# Designing a nanobody against an AraC family regulator

The target is an AraC family transcriptional regulator from the Enterobacter cloacae complex, possibly a single domain of it.

Target sequence: MQIQAWIKANCASDISMQNLADMAGMSLRNFNRRFKNATDMSPLQYLLTARIELAMNMLQSTNLCIQEIANAVGYQDIAHFNRQFKHKTTVSPGDYRKTVRAKMFSA

Starting nanobody sequence: QVQLVESGGGLVQSGDSLRLSCTASGRVSDIYYMGWYRQAPGKRRELVADIRNDGDIYYADSVKGRFTISRDNTKDTVYLQMNSLKPEDTAVYYCNALDEEKVKQYWGKGTQVTVSS

Residues are numbered sequentially along each chain, not by an antibody scheme.

The site is largely helical. In a hydrophobic region, target L44 meets binder Y32, E100 and V103, and Y32 also rests on target L48. Binder E101 forms a backbone hydrogen bond with target M17. In a more polar region, target H80 meets binder Y33, while target R83 forms salt bridges with binder D50 and D56.

Each candidate is compared with the baseline, the best design so far. All structures and outcomes are computed, and none has been confirmed by experiment.

## Around target R83 and L44

Is the I57W candidate predicted to bind more strongly or more weakly than the baseline? Neither, it is about on par. Binder I57, in CDR2, only grazes target R83, and tryptophan finds no lasting contact. The extra bulk seems to have little to act on, and I57 stays.

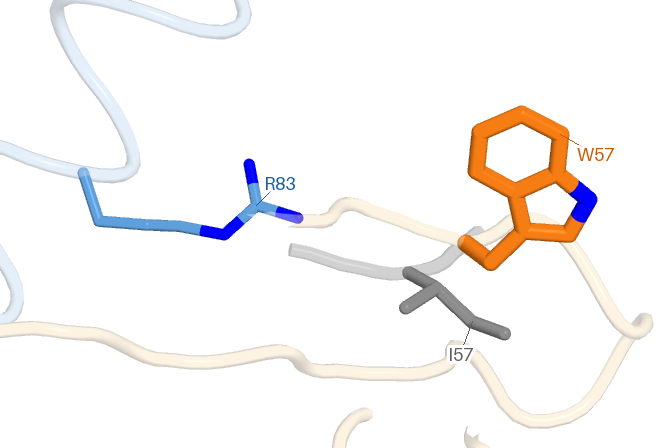
I57W beside target R83, with the old side chain gray, the new one orange and the target blue. Dashes in these pictures mark polar contacts in a single prediction; a bond that most other predictions lack is treated as absent in the text.

Should E100M be considered a downgrade in predicted binding? Yes, a large one. Binder E100, in CDR3, lies against target L44, whereas the methionine candidate cannot be placed confidently on the target. Methionine might seem a natural partner for leucine, but there are no reliable contacts to explain the result. E100 stays.

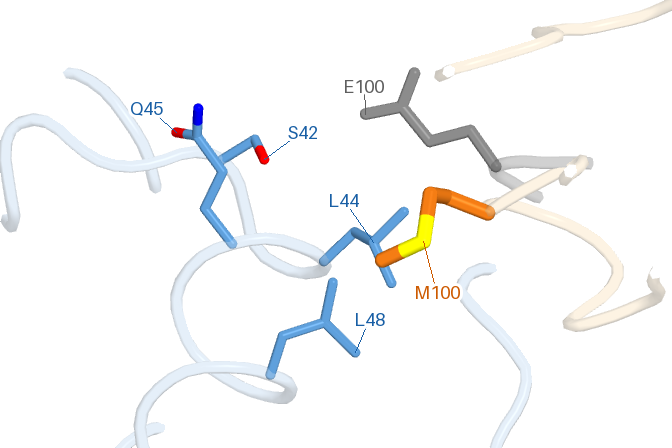
E100M laid onto the baseline pose, with target S42, L44, Q45 and L48.

Does Y58M compromise predicted binding? No, it is an improvement. Binder Y58, in CDR2, rests on target R83. Methionine keeps that contact and also reaches target K86 and H87, while binder D56 gains a hydrogen bond to H87. A flexible chain may follow this surface better than a rigid ring. Y58M joins the baseline.

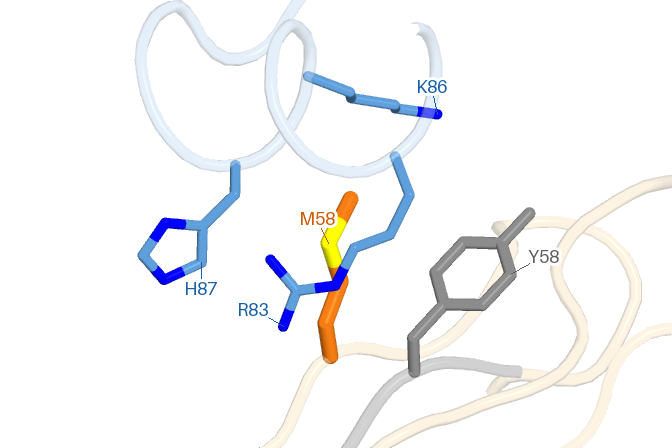
Y58M with target R83, K86 and H87.

## The target's leucine patch and H80

Is the Y32N candidate expected to be a better binder than the baseline? No, a far poorer one. Binder Y32, in CDR1, covers target L44 and L48, and with asparagine no dependable binding arrangement emerges. A small polar amide probably cannot replace the ring's broad contact with the leucines. Y32 stays.

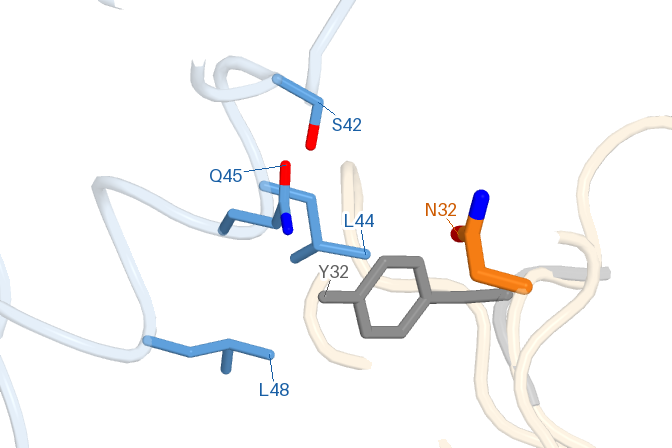
Y32N laid onto the baseline pose, with target S42, L44, Q45 and L48.

Does Q105G improve or worsen modelled binding? Neither, it looks neutral. In the current baseline, binder Q105 in CDR3 lies against target H80 and hydrogen bonds to it, while glycine hardly reaches it. Binder L47 and M58 also lose contact with target R83 and K86, respectively. However, binder W107 gains a hydrogen bond to target D77 and contact with target A79, which may offset the losses. Q105G is not carried forward.

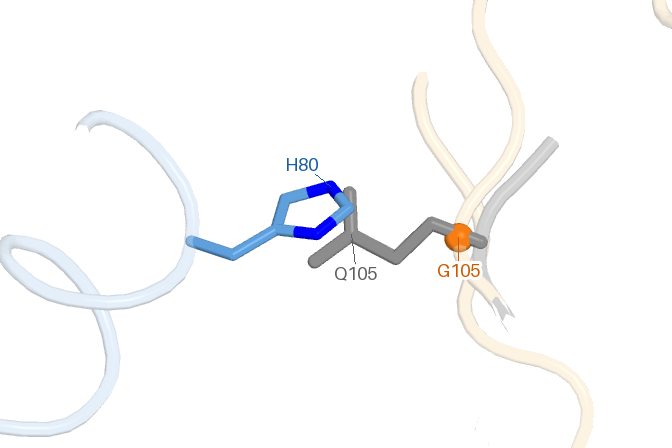
Q105G with target H80.

Is Y32W predicted to make a stronger or weaker binder? Much weaker. Where binder Y32 sits against target L44 and L48, tryptophan leaves the nanobody's placement uncertain. With both a smaller polar residue and a larger aromatic one faring badly, this position appears to need tyrosine's particular size and shape. The baseline is unchanged.

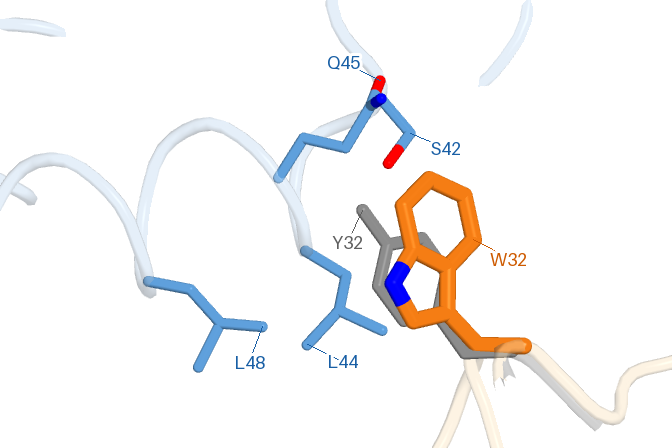
Y32W with target S42, L44, Q45 and L48.

Should Y33E count as a downgrade from the baseline? No, it is a predicted upgrade. Binder Y33, in CDR1, touches target H80 and hydrogen bonds to it. Glutamate instead lies along target R83, forms a salt bridge with it and hydrogen bonds to target Q84.

Binder R52 also gains a hydrogen bond to Q84 and contact with target H87, although its positive charge comes close to that of R83. An added acid plausibly suits this cluster of basic side chains. Y33E is carried forward with Y58M.

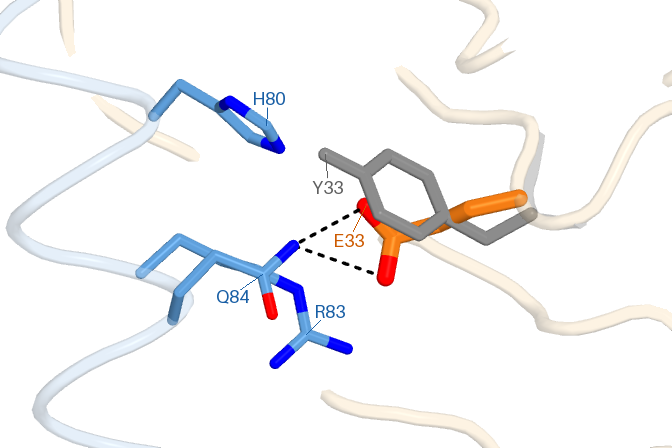
Y33E with target H80, R83 and Q84.

Does L98E compromise modelled binding? Yes, severely. Binder L98, in CDR3, only brushes target L44, L48 and H80. Glutamate makes hydrogen bonds to target H80 and Q84, but binder E100 and V103 both lose their hold on target L44. The new bonds apparently cannot repay the lost packing and the cost of placing a charge beside leucines. L98 stays.

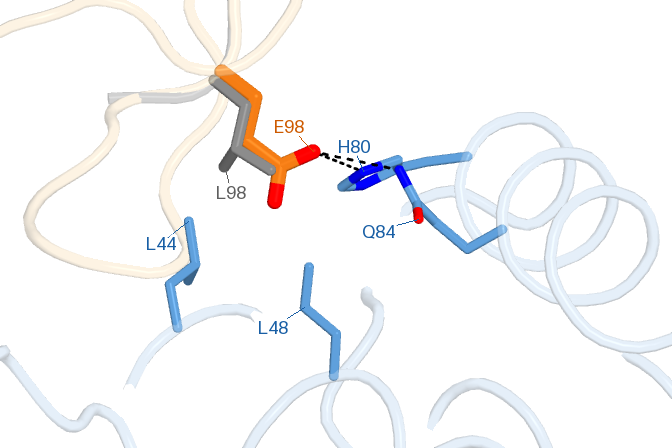
L98E with target L44, L48, H80 and Q84.

Does Q105Y improve or worsen predicted binding? It improves it. Binder Q105 touches and hydrogen bonds to target H80. Tyrosine gives up that bond but lies against both H80 and target Y75, and hydrogen bonds to target Q84. Binder L98 also settles onto target L44. A ring with a polar tip seems well matched to these aromatic and polar neighbours. Q105Y joins the baseline.

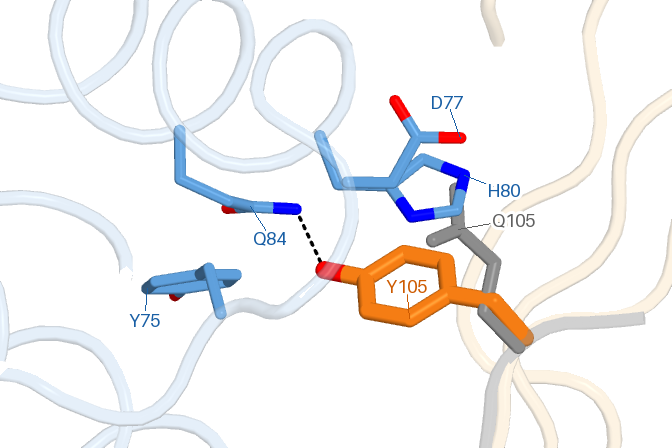
Q105Y with target Y75, D77, H80 and Q84.

## Target H87 and the binder's CDR1

Is the D56P candidate a stronger or weaker binder in the prediction? Neither, it is about level with the baseline. Binder D56, in CDR2, hydrogen bonds to target H87, which proline merely skims. Among other shifts, binder Y37, D50 and D54 gain hydrogen bonds to target R83, H87 and Q45, respectively, perhaps making up the difference. The baseline keeps D56.

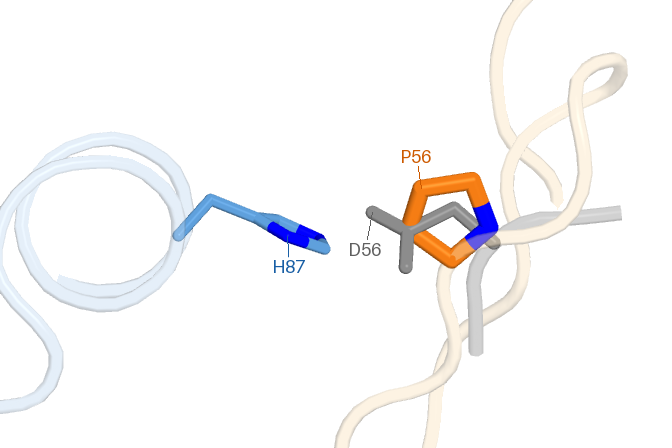
D56P with target H87.

Should D30S be considered a downgrade? No, the prediction makes it an upgrade. Neither aspartate nor serine at this CDR1 position holds a steady contact with the target, so the contacts do not explain the gain. D30S is carried forward with Y33E, Y58M and Q105Y.

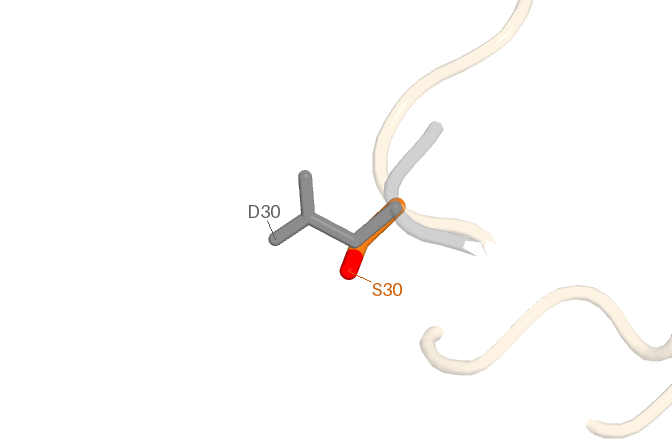
D30S, with no target residue close enough to be drawn.

## CDR3 against target L44 and H80

Does L98H compromise expected binding? Yes, by a wide margin. Binder L98 now rests on target L44, and histidine touches both L44 and target L48. Binder Y32 gains contact with target Q45 and binder R52 a hydrogen bond to target H87, but binder Y105 loses its contact with target Y75 and its bond to target Q84. The polar ring may suit the leucines poorly and unsettle the rest of CDR3. L98 stays.

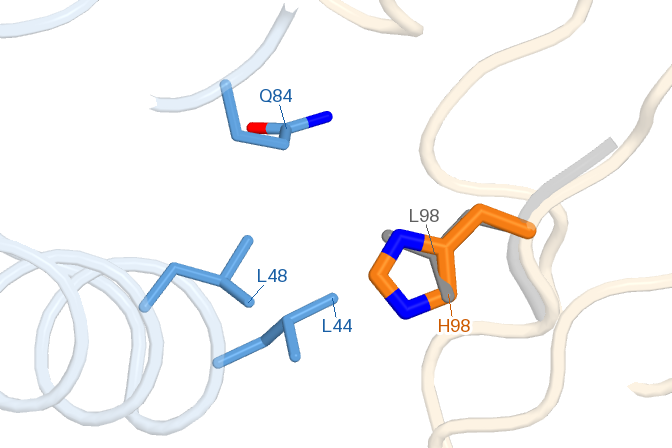
L98H with target L44, L48 and Q84.

Is the Y105A candidate predicted to be a better binder than the baseline? No, a much poorer one. Binder Y105 engages target Y75, H80 and Q84, whereas alanine retains only a faint touch on H80. Binder E33 also stops packing against target R83, and binder D61 loses a salt bridge with target K86.

Glycine at this position is neutral in the earlier comparison, but there it replaces glutamine in a different baseline. The cost of a small residue seems to depend on what it displaces. Y105 stays.

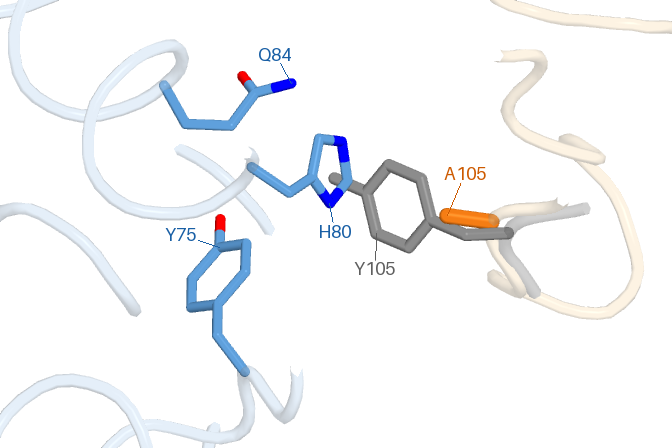
Y105A with target Y75, H80 and Q84.

Does L98K improve or worsen computed binding? It worsens it greatly. Binder L98 sits against target L44, and with lysine the complex has no trustworthy arrangement. Glutamate, histidine and lysine all do badly here, which suggests a need for a nonpolar side chain of leucine's shape. The baseline keeps L98.

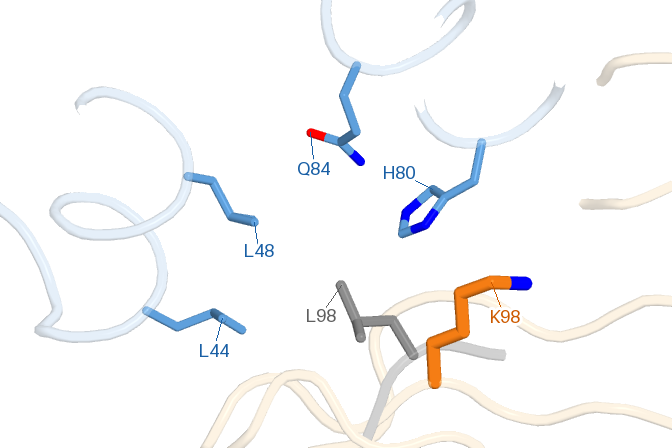
L98K with target L44, L48, H80 and Q84.

## CDR2 against target H87 and R83

Is D56H expected to make a stronger or weaker binder? Weaker. Binder D56 hydrogen bonds to target H87, while histidine scarcely meets it. Binder Y37 loses contact with target H80, and binder R52 its bond to target Q84. Proline gives up the H87 bond with no clear penalty, so these wider changes may matter more than that bond alone. D56 stays.

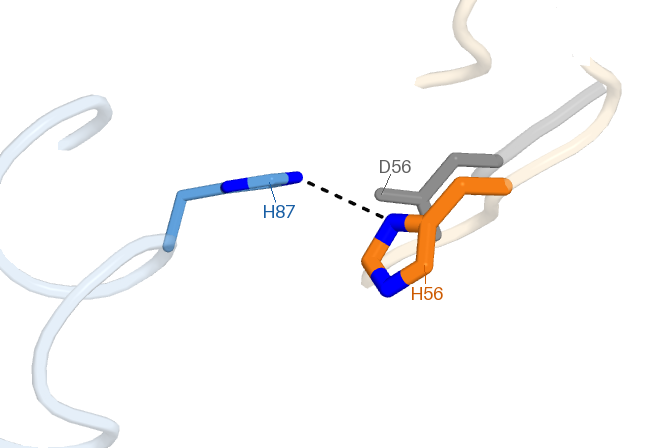
D56H with target H87.

Should D50Q count as a downgrade in predicted binding? Yes, a large one. Binder D50, in CDR2, forms a salt bridge with target R83. Glutamine still touches R83 and hydrogen bonds to it, but lacks the charge. Binder E33 also loses its packing against R83, and binder R52 its bond to target Q84. The negative charge probably helps organize this region, and D50 stays.

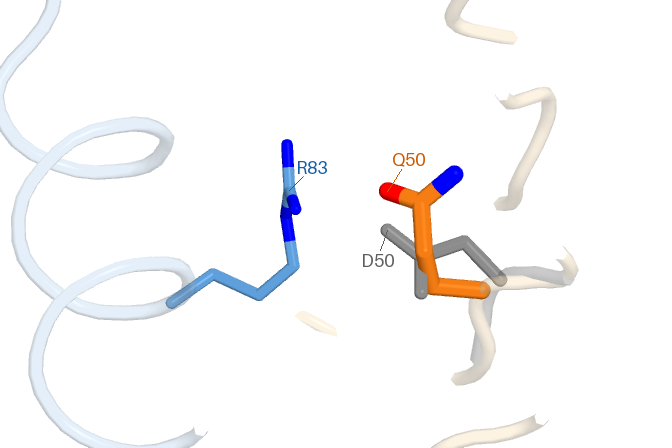
D50Q with target R83.

## The whole interface

The best design overall is D30S+Y33E+Y58M+Q105Y. It is predicted to bind far better than the starting nanobody, and its interface is modelled with confidence.

Final sequence: QVQLVESGGGLVQSGDSLRLSCTASGRVSSIYEMGWYRQAPGKRRELVADIRNDGDIMYADSVKGRFTISRDNTKDTVYLQMNSLKPEDTAVYYCNALDEEKVKYYWGKGTQVTVSS

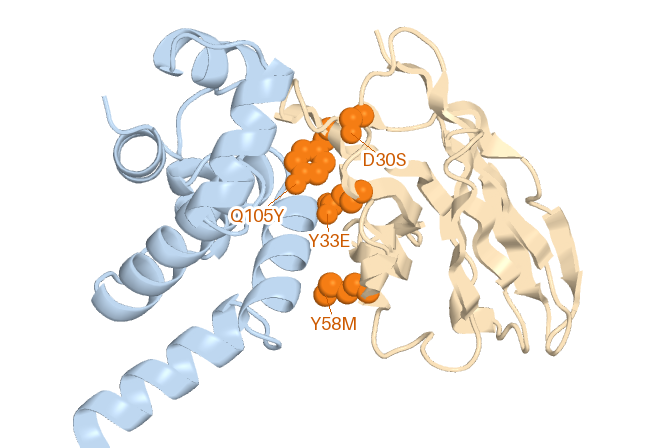
The final complex, with the target pale blue, the binder pale orange and the side chains that differ from the start as orange spheres.

Around target R83, the predictions favor acidic side chains at binder positions 33 and 50, with a flexible methionine at 58 spanning target R83, K86 and H87. At binder position 105 they favor tyrosine, which can meet target Y75 and H80 while bonding to target Q84. On the target's leucine patch, they favor keeping binder Y32, L98 and E100. Binder E101 and V103 also make contact, but no candidate tests them.

Serine is preferred to aspartate at binder position 30, for no evident reason, while tryptophan at 57 and proline at 56 are tolerated without benefit. The predictions argue against charged or polar residues at 98, asparagine or tryptophan at 32, methionine at 100, histidine at 56, trimming Y105 and neutralizing D50. They favor new contacts mainly when the packing on target L44 and the charge pairing with target R83 remain intact.